# Side-chain recognition between a minibinder and a bacterial HIT family protein

Target, a bacterial HIT family protein: MRDVVCPFCDLPDSRVVLANDLAFVLRDAYPVSPGHTLVIPRRHVASYADVKPAEREAMFALLDLARHELAATFAVDGFNIGINDGRAAGQTVMHVHMHLIPRFVGDVADPRGGVRWVIPAKARYWD

Starting minibinder, 64 residues: MEKIINKQKYSRKRAKKLAKVFKKALSDKYEPEKEKEIGGNFILKAKDTKNKDKEIEIEIEYKD

Predicted complex (target, then binder):
């Protein structure tokens, strides 16, 4: 058995962008776009299903401010917002984190489908 | 009191701009006051429009 230190539980204060009593925000260490951001409850909880109502409120309050901060910083054209909840959905750090991914016109050739691409064989529903 | 802290180390100019961005973003749900500059931070306070006993405070730290 190997002990694993959660990267979100011992995060240096210098990495925090925004915080309130129950949640915090940081930039993703492996950004897929400029400003790729994570919204995270302070409590170590693995599944979104176990996030408490007050924690959800705290997370979405920070999401809204982070969206405005990113728009002011990067001239963002849109966002993808999502949670990988469970290993079957690709969760690899077992501490809830919500992705806020800035999107820019032209960043991919055809942006249609968005989050549908989590299942690539089924993502297209158009010609 | 809900308290939100911005830890991103912005310049003073960018922090002031961010305070105004947040002020506008809050105004549909809160009655925000003009931002105040105290001790290397911009402070934005806003009372909930429907429940005046509830208040949000946003602190935006800056460097020089």
């Amino acid at each position: 058995m190997r002990d694993v230190v959660c990267p979100f539980c011992d995060l240096p204060d210098s990495r925090v962008v925004l915080a309130n009593d129950l949640a915090f925000v940081l930039r993703d260490a492996y950004p897929v776009s400029p400003g790729h951001t994570l919204v995270i409850p302070r409590r170590h909880v693995a599944s979104y299903a176990d996030v408490k109502p007050a924690e959800r409120e705290a997370m979405f309050a920070l999401l809204d401010l982070a969206r405005h901060e990113l728009a002011a910083t990067f001239a963002v054209d849109g966002f993808n917002i999502g949670i990988n909840d469970g290993r079957a959905a690709g969760q690899t750090v077992m501490h809830v984190h919500m992705h806020l991914i800035p999107r820019f016109v032209g960043d991919v050739a055809d942006p249609r489908g968005g989050v549908r691409w989590v299942i690539p064989a089924k993502a297209r529903y158009w010609d | 009191m809900e308290k939100i802290i911005n830890k991103q180390k912005y310049s003073r100019k960018r922090a002031k701009k961010l305070a105004k961005v947040f002020k506008k973003a809050l105004s549909d749900k809160y009655e925000p006051e003009k931002e105040k500059e105290i001790g290397g931070n911009f402070i934005l306070k806003a009372k909930d429009t429907k429940n005046k006993d509830k208040e949000i405070e946003i602190e935006i730290e800056y460097k020089d």

The site combined a target strand, Val17 to Asn20, with a helical surface bearing Leu62, Leu65, His68, Glu69 and Ala72. The binder's first strand and the following loop ran alongside the target strand, joined to it by backbone hydrogen bonds, while the binder's first helix lay against the helical surface. All structures and binding outcomes described here were computed, and none was measured experimentally.

## 1. p.Arg14Gly

Arg14, in the binder's first helix, only grazed target Thr73. Set against the starting design, the p.Arg14Gly variant was predicted to be a roughly equivalent binder.

Gly14 made no persistent contact, and binder Asn6 lost its hydrogen bond to the backbone of target Val17. The arginine apparently contributed little. The starting design remained the parent, the best design so far and the basis for the next substitution.

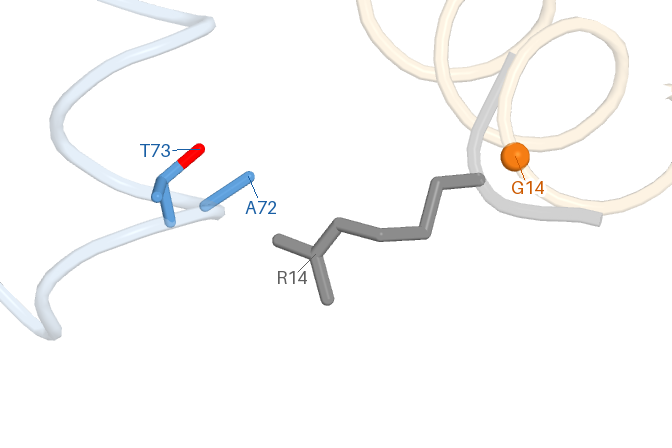
The p.Arg14Gly substitution near target Ala72 and Thr73, with the old side chain in gray, the new residue in orange and target residues in blue. In every panel, a dashed line is a polar contact in that particular model; the text goes by what most predictions agree on, which may be fewer bonds.

## 2. p.Ile58Tyr

Ile58, in the binder's fifth strand, rested against target Leu65. With p.Ile58Tyr, modelled binding was far weaker than that of the parent.

The variant could not be placed reliably on the target. A plausible inference is that the large, polar-tipped ring did not fit where an aliphatic side chain had met the leucine.

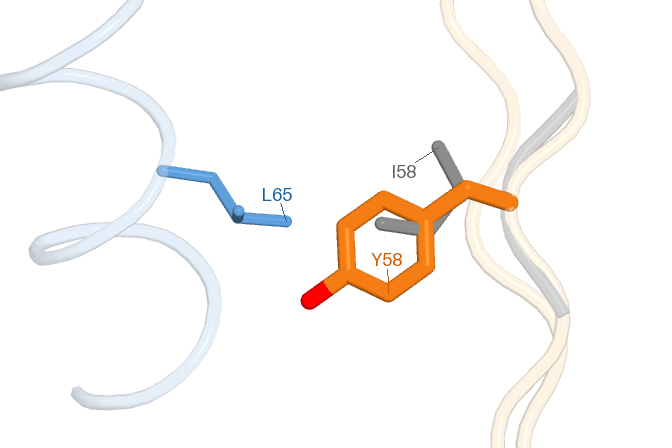
The p.Ile58Tyr substitution beside target Leu65.

## 3. p.Ile4Phe/p.Val21Asn

Ile4, in the binder's first strand, touched target Leu62 and Leu65, while Val21 in its helix met target His68 and Ala72. Predicted binding deteriorated sharply after p.Ile4Phe/p.Val21Asn.

No dependable arrangement of the complex emerged. Phenylalanine may have crowded the leucines, or asparagine may have put a polar amide into a largely nonpolar contact, but the two effects could not be separated.

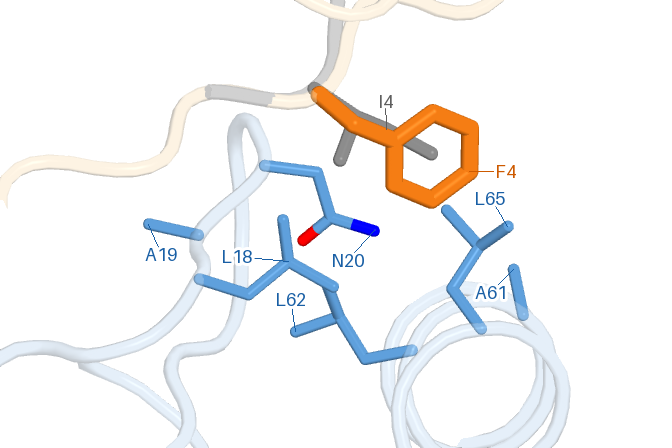
The p.Ile4Phe substitution among target Leu18, Ala61, Leu62 and Leu65.

## 4. p.Lys7Tyr

Binder loop residue Lys7 lay against target Asp13 and Val16, forming a salt bridge with the former and a backbone hydrogen bond with target Val17. The computed binding of the p.Lys7Tyr variant was judged better, and it became the parent.

Tyr7 gave up the salt bridge, kept the other contacts and also reached target Ala19. Elsewhere, binder Gln8 gained a hydrogen bond to target Glu69, and binder Asn6 lost its bond to target Val17. Covering a nonpolar patch with a ring was probably worth more than an ion pair competing with water.

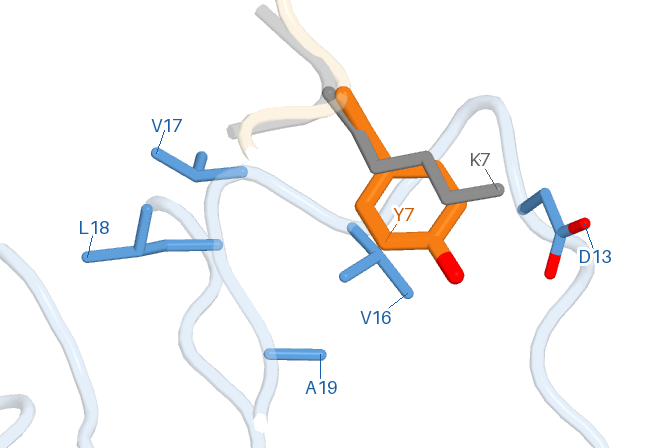
The p.Lys7Tyr substitution with target Asp13, Val16, Val17 and Ala19.

## 5. p.Lys3Leu/p.Ile4Val

In the binder's first strand, Lys3 brushed target Ala19, Asn20 and Asp21, and Ile4 contacted target Leu18, Leu62 and Leu65. Owing to p.Lys3Leu/p.Ile4Val, the complex was predicted to strengthen, and both substitutions were carried forward.

Leu3 remained peripheral, and Val4 touched target Leu62 and Leu65. These contacts did not explain the gain, and neither substitution could be credited alone.

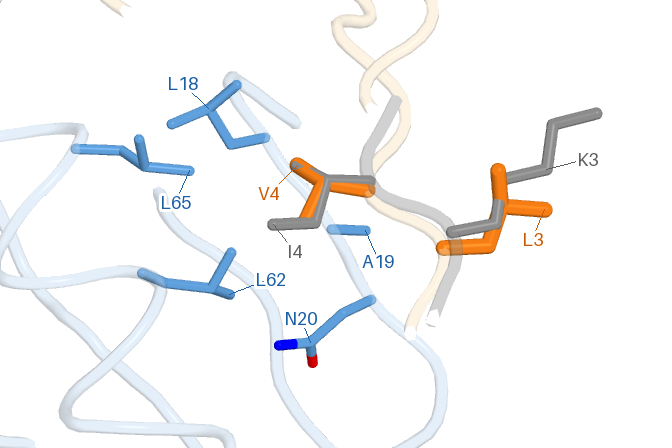
The p.Lys3Leu/p.Ile4Val substitutions near target Leu18, Ala19, Asn20, Leu62 and Leu65.

## 6. p.Gln8Pro

Gln8, in the binder's loop, leaned on target Val17 and hydrogen-bonded to target Glu69. Carrying p.Gln8Pro, the binder was expected to attach much less firmly.

Pro8 held no lasting contact, and binder Tyr7 no longer reached target Ala19, although binder Phe22 met target Glu69. Proline cannot donate a hydrogen bond, and its ring restricts the backbone, so it probably also distorted the loop.

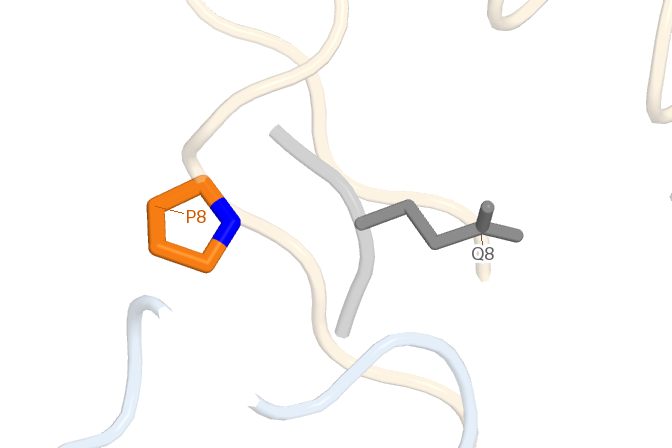
The p.Gln8Pro substitution, with the parent superimposed on the variant's pose and no target residue near enough to be drawn.

## 7. p.Ile5Tyr

Ile5, in the binder's first strand, was joined to target Ala19 by a hydrogen bond between backbones. Set against the parent, the p.Ile5Tyr variant was a far weaker binder in the prediction.

Tyr5 preserved that bond, but binder Gln8 lost its bond to target Glu69. The local contacts offered no explanation. Possibly the β-branched isoleucine, well suited to an extended backbone, had helped hold the strand in shape.

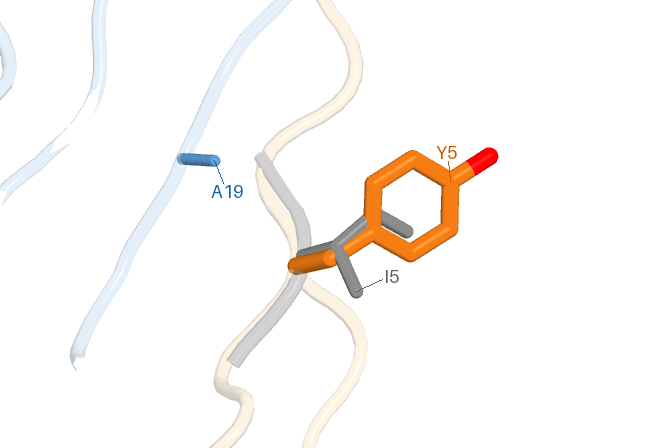
The p.Ile5Tyr substitution opposite target Ala19.

## 8. p.Leu18Arg

The binder's own Leu18, in its first helix, lay against target Glu69. For the p.Leu18Arg variant, computed binding was much weaker than that of the parent.

Arg18 kept the contact, adding a salt bridge to Glu69 and a hydrogen bond to target Thr73. However, binder Gln8 and Tyr10 both lost their hydrogen bonds to Glu69. The arginine seems to have displaced the glutamate's existing partners at a net cost.

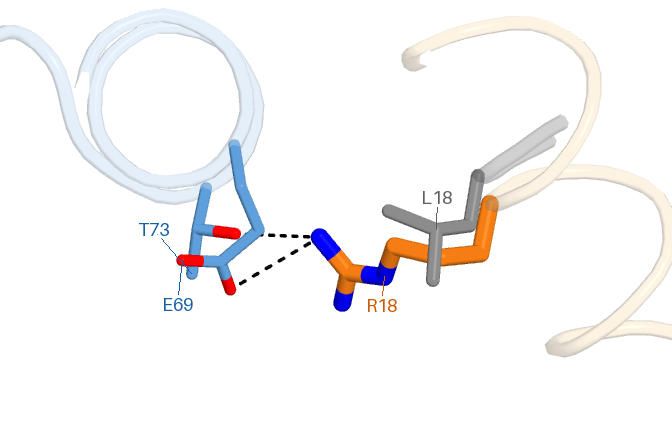
The p.Leu18Arg substitution with target Glu69 and Thr73.

## 9. p.Val21Thr

Val21, in the binder's helix, contacted target His68 and Ala72. Predicted binding remained comparable after p.Val21Thr, and the parent was retained.

Thr21 still touched His68 but no longer Ala72. Threonine has nearly the shape of valine, which probably allowed the position to accept a hydroxyl group.

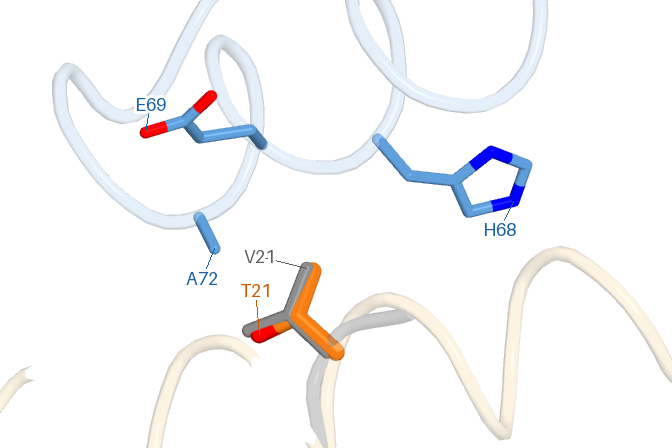
The p.Val21Thr substitution facing target His68, Glu69 and Ala72.

## 10. p.Val4Tyr

Binder strand residue Val4 sat against target Leu62 and Leu65. When the p.Val4Tyr variant was compared with the parent, its modelled binding was judged far worse.

Tyr4 touched both leucines and also target Asn20 and Ala61, while binder Glu2 lost a hydrogen bond to Asn20. The wider contact probably reflected crowding, with the ring wedged into a space better suited to a small aliphatic group.

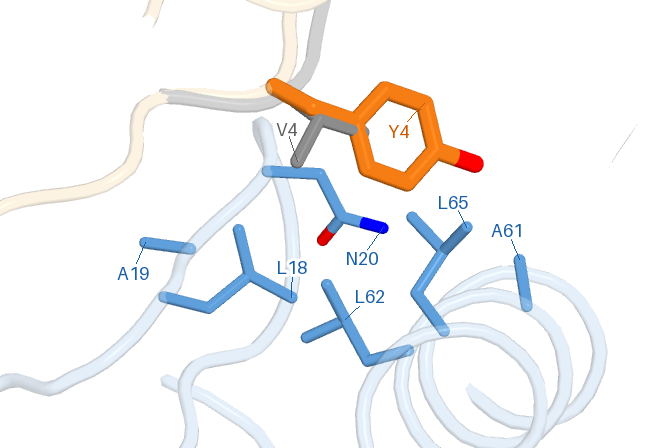
The p.Val4Tyr substitution among target Asn20, Ala61, Leu62 and Leu65.

## 11. p.Ala25Ile

Ala25, in the binder's helix, rested on target His68. With p.Ala25Ile, the complex was predicted to weaken greatly.

The binder's position on the target became uncertain, so no new contacts could be assigned. The helices probably approached too closely here to admit much more than a methyl group.

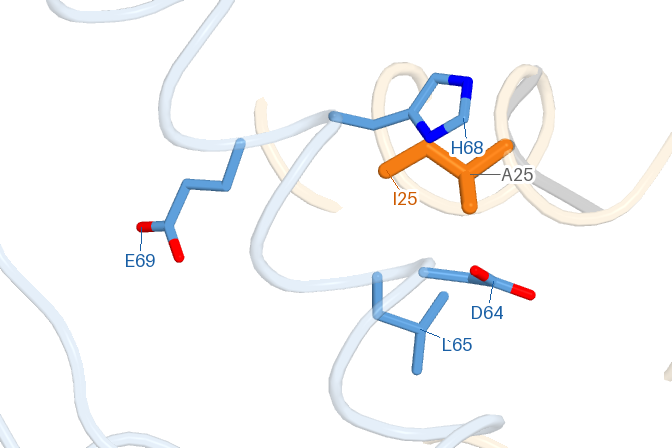
The p.Ala25Ile variant superimposed on the parent's pose, with target Asp64, Leu65, His68 and Glu69.

## 12. p.Ile5Arg

In the parent, binder Ile5 engaged target Ala19 through the backbone alone. Carrying p.Ile5Arg, the binder was expected to attach far less firmly.

Arg5 kept the backbone bond, but binder Gln8 and Tyr10 lost their hydrogen bonds to target Glu69, and Gln8 bonded instead to the backbone of target Val16. As with tyrosine, removing the β-branch may have unsettled the strand and the loop beyond it.

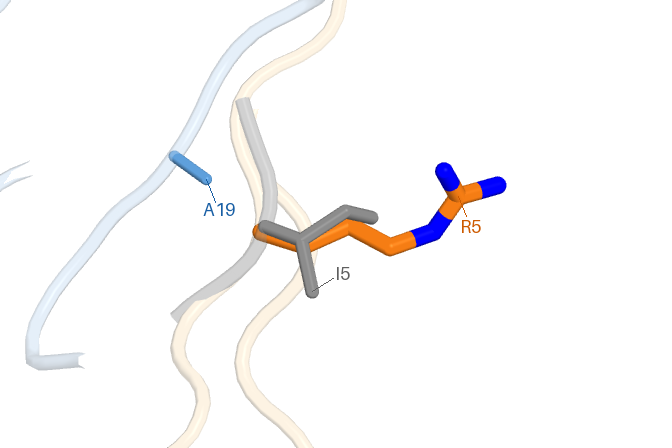
The p.Ile5Arg substitution opposite target Ala19.

## 13. p.Ile5Val

The p.Ile5Val substitution shortened by one carbon the binder residue paired with target Ala19. Set against the parent, this variant was predicted to be an approximately equivalent binder, and it was not adopted.

The backbone bond persisted, and target Leu18 was now touched by binder Val4 in place of binder Asn6. Tolerance of valine, but not of tyrosine or arginine, suggested a preference for a compact β-branched side chain.

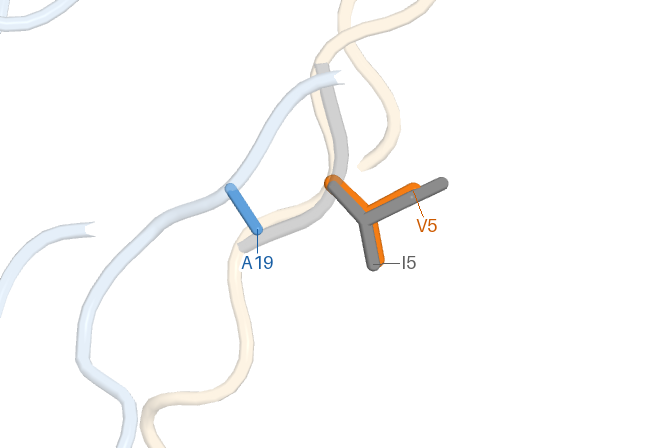
The p.Ile5Val substitution opposite target Ala19.

## 14. p.Val4Trp

The p.Val4Trp substitution put an indole ring where binder Val4 had met target Leu62 and Leu65. Modelled binding was far weaker than that of the parent.

Like tyrosine, Trp4 kept the leucine contacts and extended to target Asn20 and Ala61. Hydrogen bonds were lost from binder Glu2 to Asn20 and from binder Gln8 to target Glu69. Excess bulk was again the likely cause.

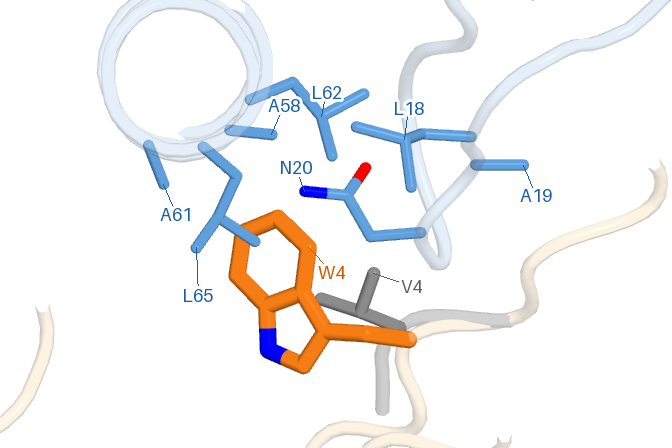
The p.Val4Trp substitution among target Asn20, Ala58, Ala61, Leu62 and Leu65.

## 15. p.Ala25Val

The methyl group of binder Ala25 abutted target His68. After p.Ala25Val, computed binding deteriorated markedly.

Val25 touched target Asp64, Leu65 and His68, and binder Phe22 met target Glu69. However, binder Val21 parted from target Ala72, and binder Tyr7 from target Ala19. Even this modest enlargement appeared to shift the binder on its site.

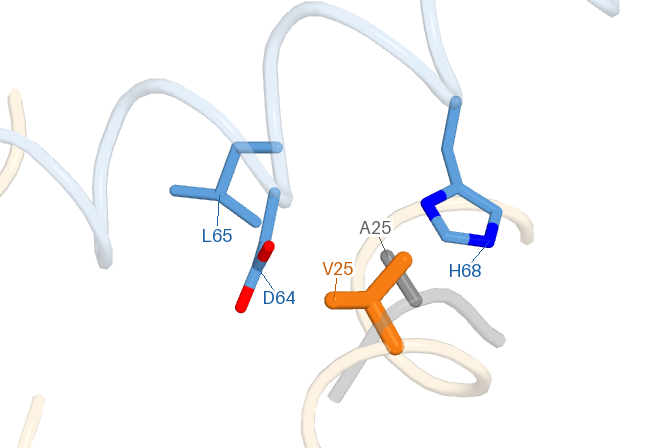
The p.Ala25Val substitution facing target Asp64, Leu65 and His68.

## 16. p.Ala25Gln

The p.Ala25Gln substitution placed a flexible, polar side chain where binder Ala25 had touched target His68. Its predicted binding was judged far worse than the parent's.

No trustworthy binding geometry was obtained. Because glutamine is comfortable in helices, unlike the β-branched residues tried here, size was the simplest explanation common to all three.

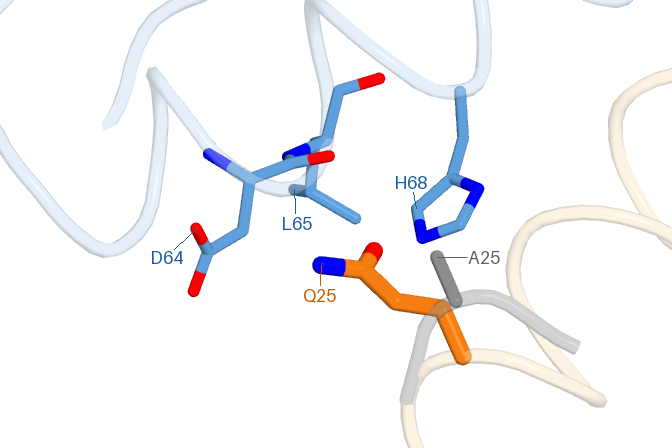
The p.Ala25Gln substitution near target Asp64, Leu65 and His68.

## 17. p.Gln8Met/p.Tyr10Ala

Binder loop residues Gln8 and Tyr10 both hydrogen-bonded to target Glu69, and Gln8 also touched target Val17. Owing to p.Gln8Met/p.Tyr10Ala, the modelled complex weakened substantially.

Met8 preserved the Val17 contact, Ala10 had no stable partner, and binder Phe22 came against Glu69. Neither new side chain could donate a hydrogen bond to the glutamate, a likely reason for the decline, although the share of each was unresolved.

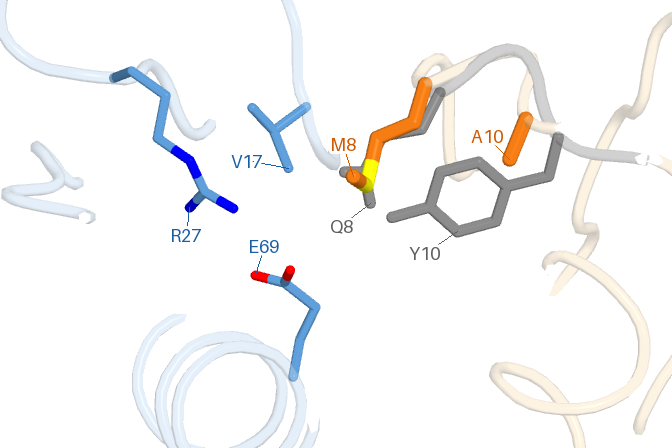
The p.Gln8Met/p.Tyr10Ala substitutions with target Val17, Arg27 and Glu69.

## 18. p.Glu2Met

Glu2, early in the binder's first strand, touched target Asn20 and hydrogen-bonded to it. Carrying p.Glu2Met, the binder was expected to attach more firmly, and this variant became the parent.

Met2 lost the hydrogen bond but stayed against Asn20 and reached target Glu57 and Ala61. The flexible nonpolar chain probably extended the packed surface, and removing a negative charge near Glu57 may also have helped.

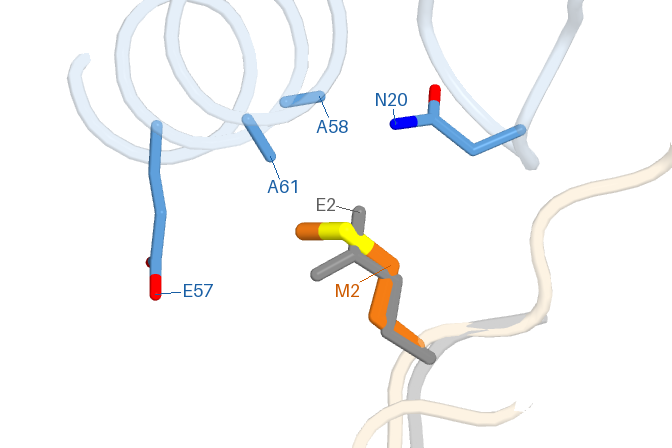
The p.Glu2Met substitution with target Asn20, Glu57, Ala58 and Ala61.

## 19. p.Tyr7Val

Tyr7, in the binder's loop, covered target Asp13, Val16 and Ala19 and made a backbone hydrogen bond with target Val17. Set against the new parent, the p.Tyr7Val variant was predicted to be a much weaker binder.

Val7 kept the backbone bond and touched Val16 and Val17, but reached neither Asp13 nor Ala19. Nonpolar character alone seemed insufficient without the span of the ring.

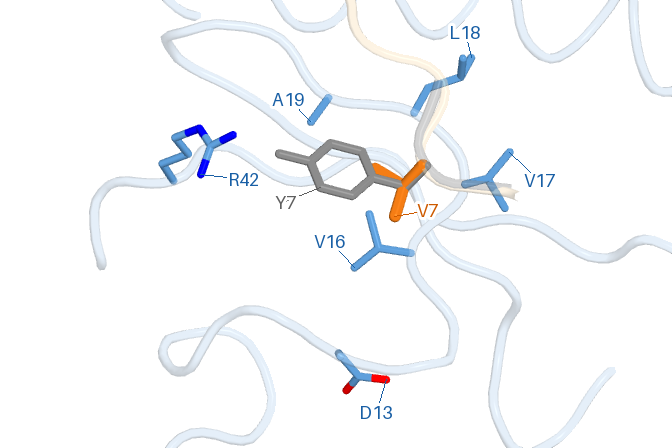
The p.Tyr7Val substitution with target Asp13, Val16, Val17 and Ala19.

## The resulting design and the target's preferences

The best design overall was variant 18, which carried p.Glu2Met/p.Lys3Leu/p.Ile4Val/p.Lys7Tyr relative to the start. Its predicted binding was far better than that of the starting design, and its interface was modelled with confidence.

Final sequence: MMLVINYQKYSRKRAKKLAKVFKKALSDKYEPEKEKEIGGNFILKAKDTKNKDKEIEIEIEYKD

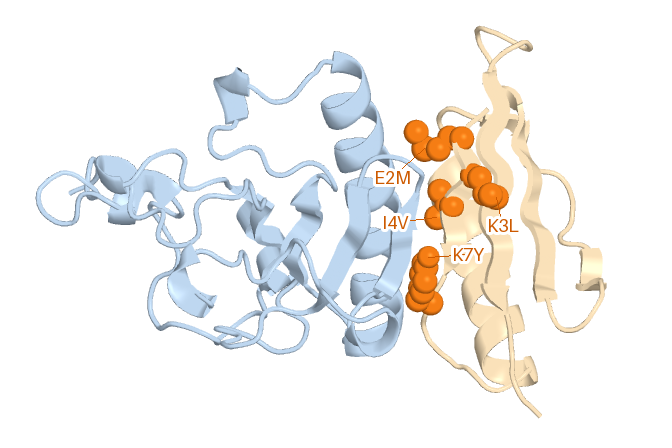
The whole final complex, with the target in pale blue, the binder in pale orange and the side chains that differ from the start as orange spheres.

Along the target strand, the predictions favored backbone pairing of binder positions 5 and 7 with target Ala19 and Val17, with isoleucine or valine at position 5 and a broad tyrosine ring at position 7. At binder position 2 they preferred methionine to glutamate. At position 4 they favored a compact aliphatic residue against target Leu18, Leu62 and Leu65, although the benefit of valine was seen only together with binder Leu3.

On the helical surface, they favored hydrogen-bond donors at binder positions 8 and 10 for target Glu69, with binder Leu18 alongside. Target His68 was best met by alanine at binder position 25 and valine or threonine at 21, while the nonpolar binder residues Phe22, Leu26 and Ile58 gathered around target Leu65.

The changes to avoid in the binder, by these predictions, were aromatic rings at position 4, tyrosine or arginine at 5, valine at 7, proline at 8, arginine at 18, enlargement at 25 and tyrosine at 58. Several of these added local contacts while disturbing others, so a substitution was best judged by its predicted effect on the whole interface.